User: How can a small binder cover a site that mixes oily helical side chains with charged and polar ones? The target is a LAGLIDADG homing endonuclease domain-containing protein from Bacillales, and the design is an 82-residue minibinder.

Target: MLDFLFSLLGEFLEAIFVSDGSLVTKKIDKNIDILRTQGWFKVIYEDEKYHRLFFTNRHIRRYLQSNNRTKKIIRSNKAREKFLMILDKQLKR

Starting binder: SIPILKAIIELIKEIMRTVSATYESLIDEWDQKLKEAQEAGDTEEAARASSIVFILDEGDNEAMDALDDLLNKAKAELKRLQ

This is the structural model for those sequences.
């Protein structure tokens, strides 16, 4: 048991160090593609008002780099509404 | 070492369920504290609760993303060996 837990901890730490920095842009773009499977998001993505945010806005791109957050936005009305509020805030900037 | 790898995969899944449940519970608690502070007009406590929710949400997503990456690597290795 404990040996497996220590080995798992080591692999967890290694996964964090090995995988992170070089793929951030790819993770973000993949998550945007996942969101585009949702009808409500496709409408927003194709709207000229919002479209540029997904390519040029650092706050939105940082927000969407998490796979888990992307899944929550899809699964939860609460997470979706929070995301929409953040999008609207970034438009005013 | 296939049985060991299968055991590791199941352990990762269990850790993910526990981490997710823990973060969900804490976020719900502080979301409720935020709502109560807003209704009471307590702007200082509302700001504090909002900051805590933000920190918890970031921690949840970072932990779950790391665990999911590890799970996917373990699953890929299991498939390779089979």
């Amino acid at each position: 048991m404990l040996d497996f837990l220590f080995s798992l901890l080591g692999e967890f730490l290694e996964a964090i160090f090995v995988s992170d920095g070089s793929l951030v842009t790819k993770k973000i773009d993949k998550n945007i593609d996942i969101l585009r499977t949702q009808g409500w998001f496709k409408v927003i993505y194709e709207d000229e008002k919002y479209h540029r945010l997904f390519f040029t806005n650092r706050h939105i791109r940082r927000y969407l780099q998490s796979n888990n957050r992307t899944k929550k936005i899809i699964r939860s009305n609460k997470a979706r509404e929070k995301f929409l509020m953040i999008l609207d805030k970034q438009l005013k900037r | 070492s296939i049985p060991i790898l299968k055991a590791i995969i199941e352990l990762i899944k269990e850790i993910m369920r526990t981490v997710s449940a823990t973060y969900e519970s804490l976020i719900d608690e502080w979301d409720q504290k935020l709502k109560e502070a807003q209704e009471a007009g307590d702007t200082e406590e509302a700001a504090r609760a909002s900051s805590i929710v933000f920190i918890l949400d970031e921690g949840d997503n970072e932990a779950m993303d790391a665990l999911d990456d590890l799970l996917n690597k373990a699953k890929a290795e299991l498939k390779r060996l089979q």

Model: It has to bury the oily surface while giving partners to polar groups that lose their water. All structures and outcomes here are computed, not measured. Each candidate makes swaps in the working design, the best binder so far, and replaces it only by ranking higher.

User: True or false: I12M strengthens binding.

Model: False; predicted binding weakens. Binder Ile12, in helix 1, has no steady target contact, and the methionine variant cannot be placed reliably, so contacts offer no explanation.

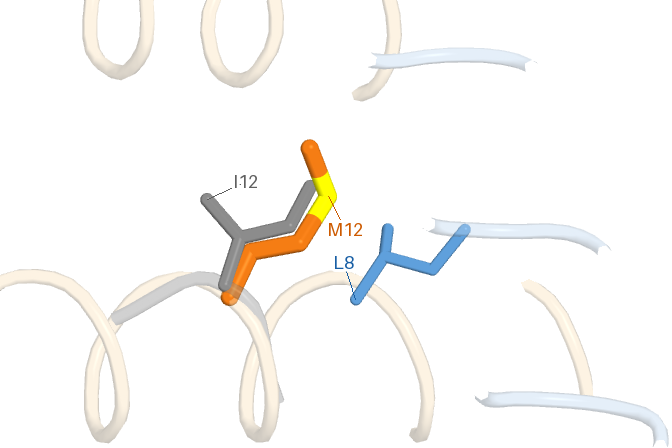
I12M overlaid on the earlier pose near target Leu8, with the old side chain gray, the new orange and the target blue. In every panel, a dashed line is a polar contact in that particular model; the text follows the consensus of the predictions, so the two can differ.

User: Could A66V give a tighter hold?

Model: No, a looser one is predicted. Binder Ala66, in helix 2, rests against target Phe12. With valine the pose becomes uncertain, suggesting little room for branching.

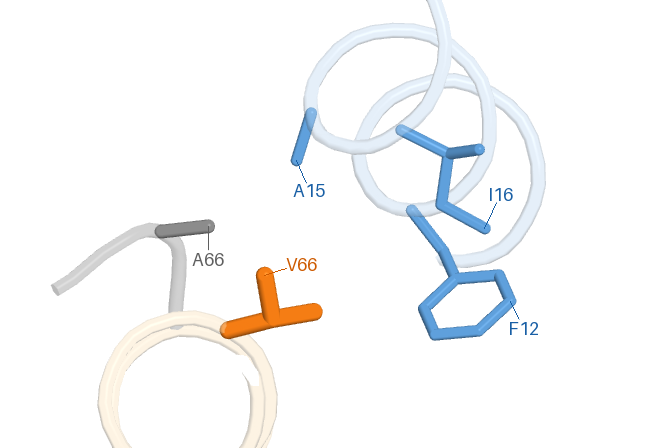
A66V with target Phe12, Ala15 and Ile16.

User: Is binding preserved, improved or reduced following L70M?

Model: Improved, in the prediction, so L70M joins the working design. On helix 2, Leu70 touches target Leu8, while methionine also reaches target Phe12, probably helped by its longer, flexible chain.

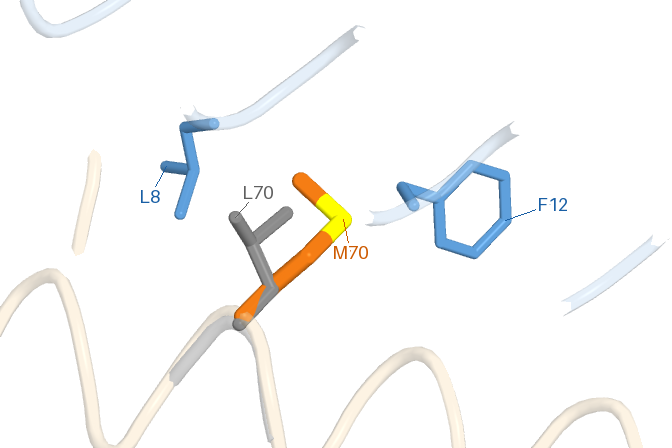
L70M with target Leu8 and Phe12, the old binder overlaid on the new pose.

User: Should E77H go into affinity maturation?

Model: No; it is expected to undermine binding. Either residue at this helix 2 position meets target Phe4, but binder Ala66 loses its contact with target Ile16, hinting at a shifted fit.

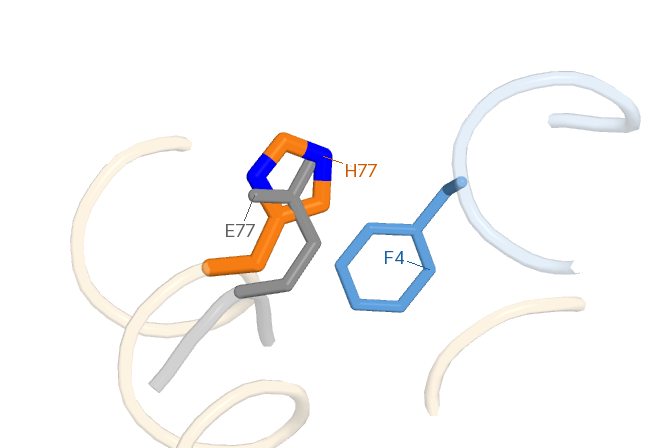
E77H with target Phe4.

User: Does the candidate with D60Y and A66M enhance binding?

Model: No, predicted binding falls sharply, with no dependable pose. On helix 2, Asp60 gives up a salt bridge to target Lys72, and methionine may crowd target Phe12 and Ile16 where Ala66 fits. The blame cannot be divided.

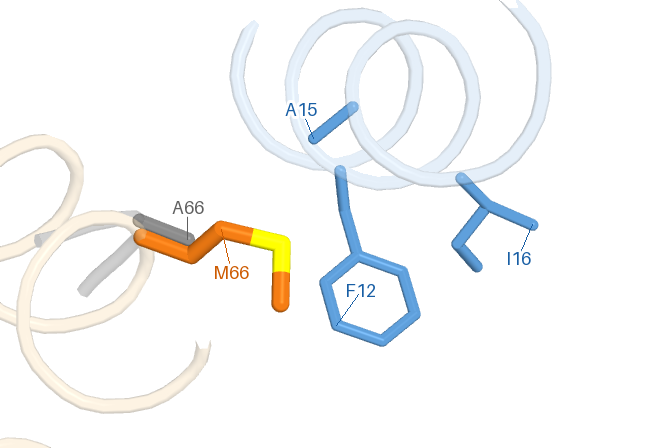
A66M with target Phe12, Ala15 and Ile16.

User: True or false: D65L strengthens binding.

Model: False; modelled binding is far weaker and the pose unresolved. Binder Asp65, in helix 2, hydrogen-bonds to target Ser66 and the backbone of Asn67 and Asn68. Leucine's side chain cannot make those bonds.

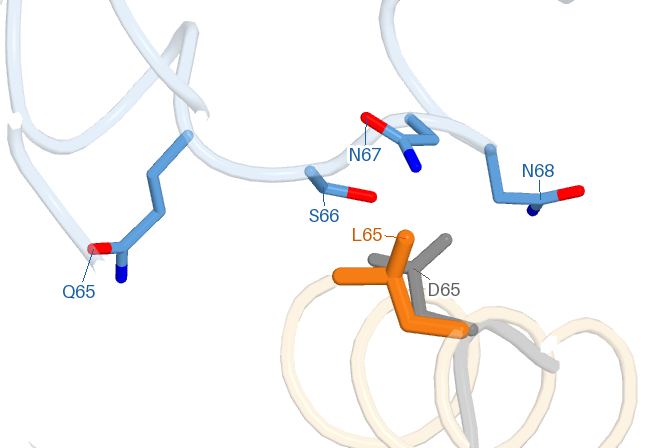
D65L overlaid on the earlier pose, with target Ser66, Asn67 and Asn68.

User: Could A74M tighten the hold?

Model: No, the computed hold loosens. Binder Ala74, in helix 2, grazes target Phe4. Methionine presses on target Phe4 and Leu8, but binder Ala66 and Lys73 lose packing against target Ile16 and Glu11, respectively. Its length may prop the helix away.

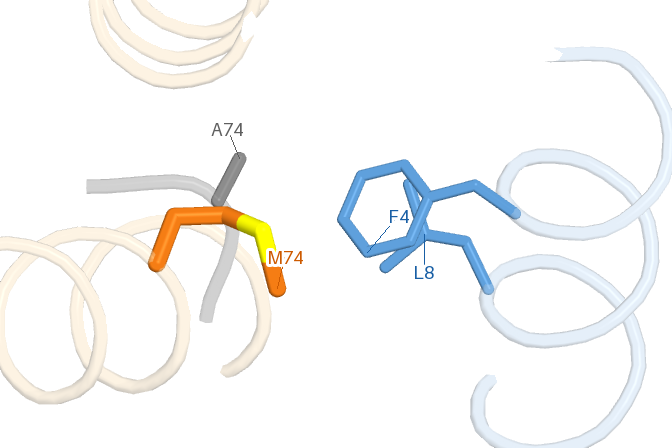
A74M with target Phe4 and Leu8.

User: Does M70I preserve, improve or reduce binding?

Model: It reduces predicted binding, so Met70 stays. Isoleucine still meets target Leu8 and Phe12, but binder Ala66 parts from target Ile16, and binder Leu67 from Phe12. An unbranched chain seems to fit best.

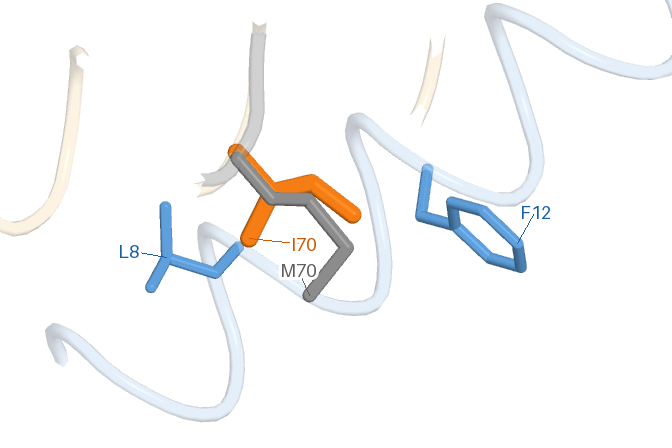
M70I with target Leu8 and Phe12.

User: Does N61D belong in affinity maturation?

Model: No; it is predicted to undermine binding badly, leaving no trustworthy pose. Binder Asn61, in helix 2, hydrogen-bonds to target Asn68 and Lys72 and lies against Arg69. Aspartate offers a complementary charge but lacks the amide's hydrogen-bond donor, which may matter more.

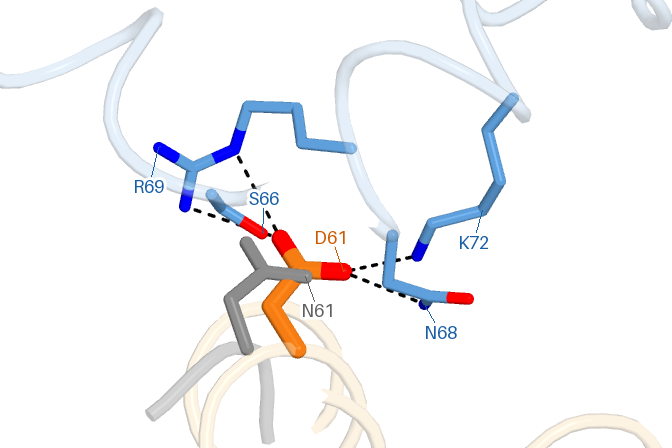
N61D with target Asn68, Arg69 and Lys72.

User: Does the K73E variant enhance binding?

Model: No, it reduces modelled binding. Binder Lys73, in helix 2, lies along target Leu8 and Glu11 and forms a salt bridge with the latter. Glutamate keeps neither contact, plausibly through charge repulsion, and binder Leu67 leaves target Phe12.

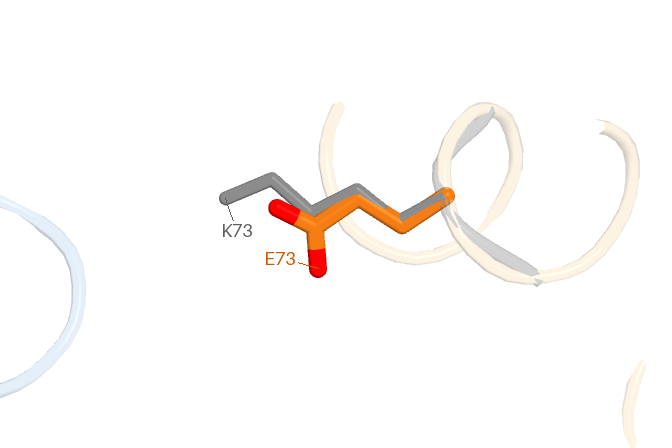
K73E, with the old binder overlaid on the new pose.

User: True or false: I8L with D68E strengthens binding.

Model: True, predicted binding improves, and both enter the working design. In helix 1, Ile8 sits against target Leu5, whereas leucine only brushes target Leu5 and Leu8. In helix 2, Asp68 hardly reaches target Lys71, whereas the longer glutamate forms a salt bridge. Binder Asp28 also pairs with target Lys78. The bridges may explain the gain, but neither swap is tested alone.

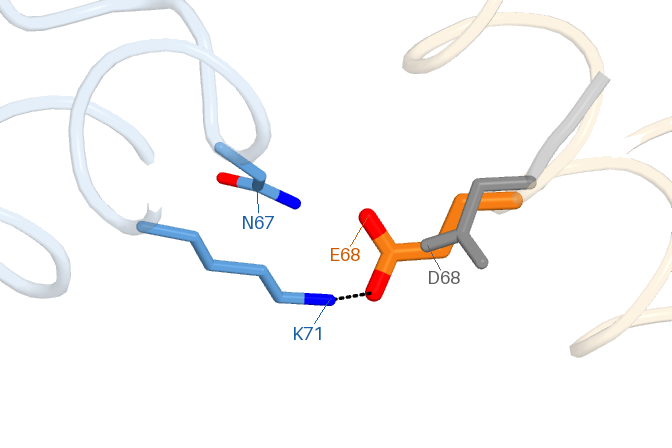
D68E with target Asn67 and Lys71.

User: Could D65S give a tighter hold?

Model: No, a much looser one is predicted, with no settled pose. Serine is polar, but being short and uncharged, it probably cannot replace aspartate's bonds to target Ser66 and the neighboring backbone.

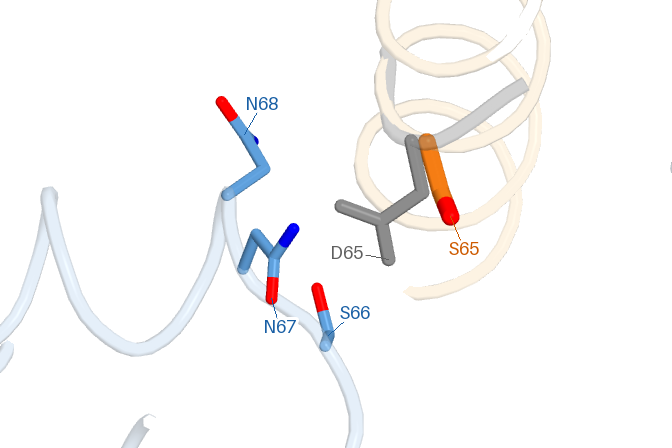
D65S overlaid on the earlier pose, with target Ser66, Asn67 and Asn68.

User: Is binding preserved, improved or reduced following S50E with K73R?

Model: Preserved, by prediction, and neither is kept. Binder position 50, in helix 2, makes no lasting contact either way. Arginine reproduces lysine's packing against target Leu8 and Glu11, along with the salt bridge.

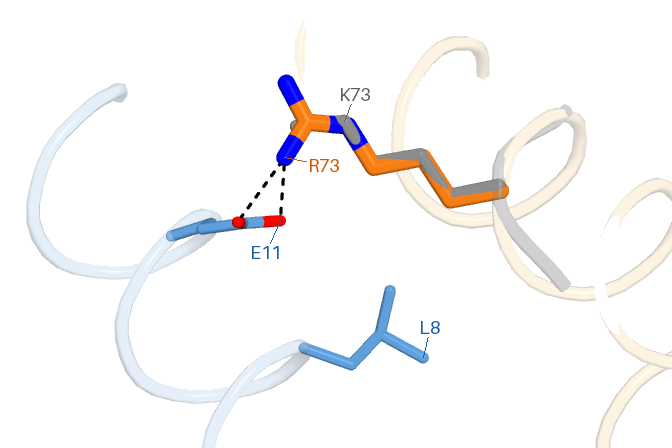
K73R with target Leu8 and Glu11.

User: Should D31Q go into affinity maturation?

Model: No; expected binding drops steeply. Binder Asp31, in helix 1, forms a salt bridge with target Lys78. Neutral glutamine manages only a hydrogen bond, and binder Asp28 loses its own bridge to that lysine, so charge appears important here.

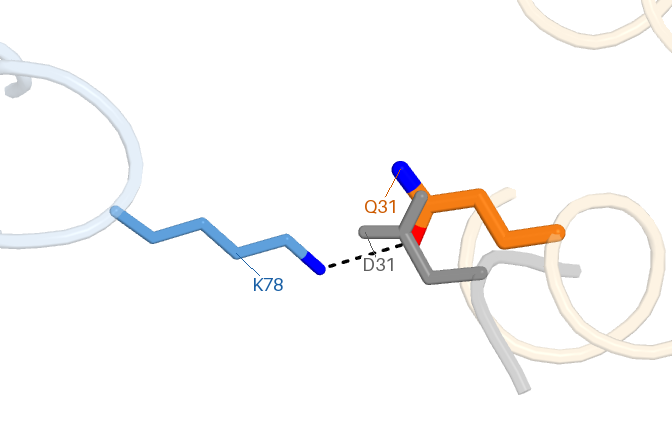
D31Q with target Lys78.

User: Does the E62T candidate enhance binding?

Model: Yes, it enhances predicted binding and becomes the working design. Binder Glu62, in helix 2, skims target Ile16, while threonine nestles against it. A compact, uncharged side chain probably suits that oily neighbor, although binder Lys73 loses packing against target Glu11.

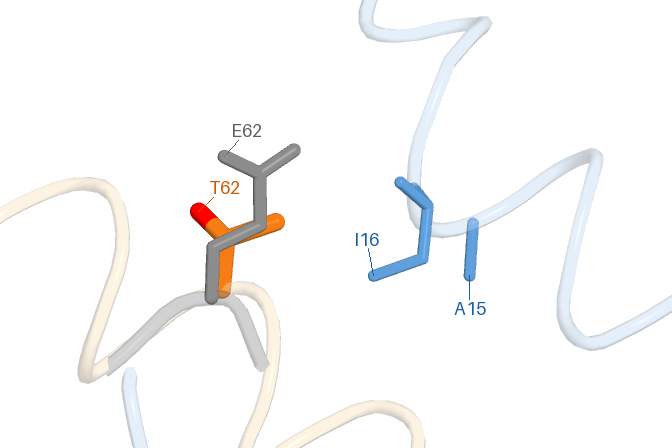
E62T with target Ala15 and Ile16.

User: True or false: S50E with A74V strengthens binding.

Model: False; computed binding is essentially unchanged, and neither is adopted. Binder Glu50 again finds no partner. Valine firms up alanine's faint contacts with target Phe4 and Leu8, and binder Leu5 reaches Phe4, without evident benefit.

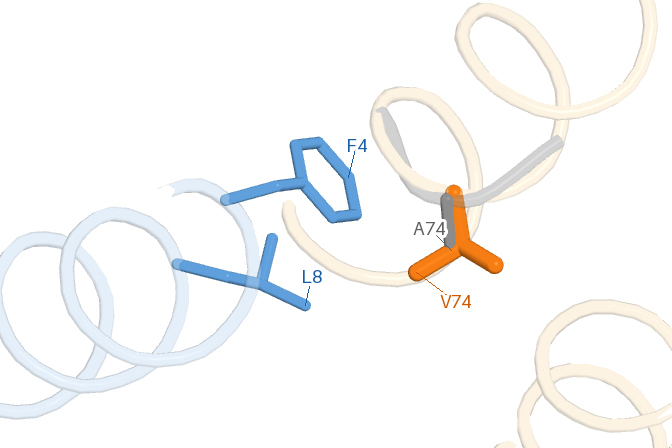
A74V with target Phe4 and Leu8.

User: Could N61Y tighten the hold?

Model: No, the modelled hold is far looser. Tyrosine lies against target Ser66, Asn68 and Arg69 but drops asparagine's hydrogen bonds. New polar contacts appear elsewhere, yet binder Asp31 and Asp57 lose their bridges to target Lys78 and Lys72, and binder Asp65 its bond to target Asn67. The ring seems to distort the network.

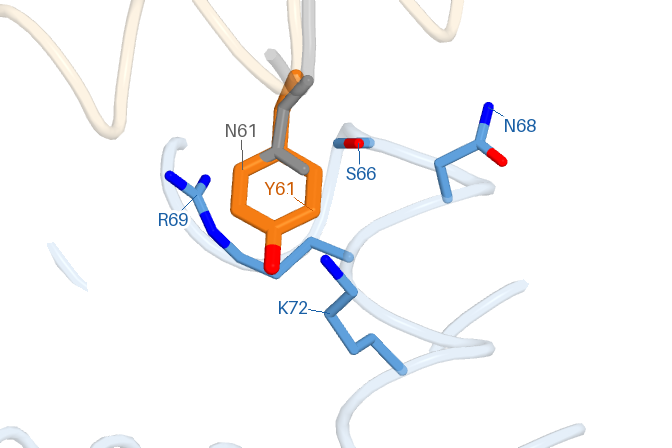
N61Y with target Ser66, Asn68, Arg69 and Lys72.

User: Is binding preserved, improved or reduced following E77L?

Model: Greatly reduced, in the prediction. Like glutamate, leucine touches target Phe4. Despite gains elsewhere, binder Thr62 leaves target Ile16 and binder Lys73 leaves target Leu8. The helix may shift, though contacts hardly explain so large a loss.

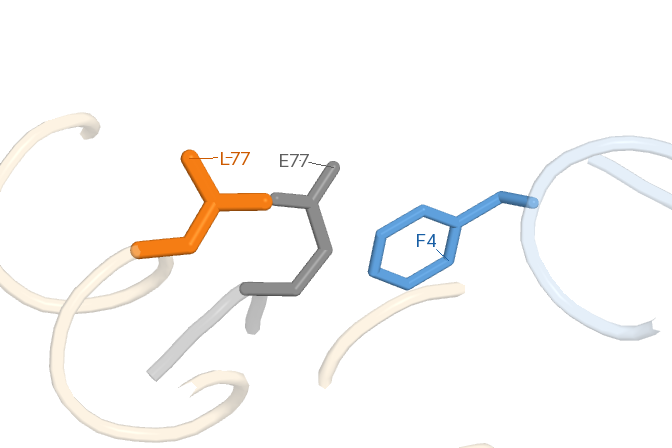
E77L with target Phe4.

User: Which design ranks best overall?

Model: The one carrying I8L, E62T, D68E and L70M. It ranks far above the start, with a confidently predicted interface.

Final binder: SIPILKALIELIKEIMRTVSATYESLIDEWDQKLKEAQEAGDTEEAARASSIVFILDEGDNTAMDALEDMLNKAKAELKRLQ

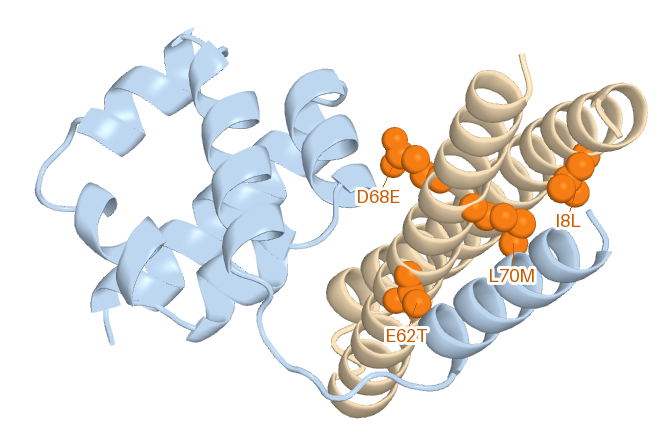
The final complex, target pale blue and binder pale orange, with changed side chains as orange spheres.

User: What does this target want from a binder?

Model: The predictions favor an interface carried mainly by helix 2. Its polar part calls for the amide of binder Asn61 and the carboxylate of Asp65, with acidic residues facing the target's basic ones: binder Asp57, Glu58 and Asp60 toward target Arg69 and Lys72, Glu68 toward target Lys71, and helix 1's Asp31 toward target Lys78.

Against target Leu8, Phe12 and Ile16, they favor compact Thr62, tiny Ala66, oily Leu67 and flexible Met70 on the binder. Position 73 suits a positive charge facing target Glu11, and 77 does best as glutamate beside target Phe4.

They disfavor extra bulk at binder position 66, methionine at 12 or 74, charge reversal at 73, and giving up the polar pairings at 31, 61 and 65. Added packing is no gain in these models when it costs established contacts.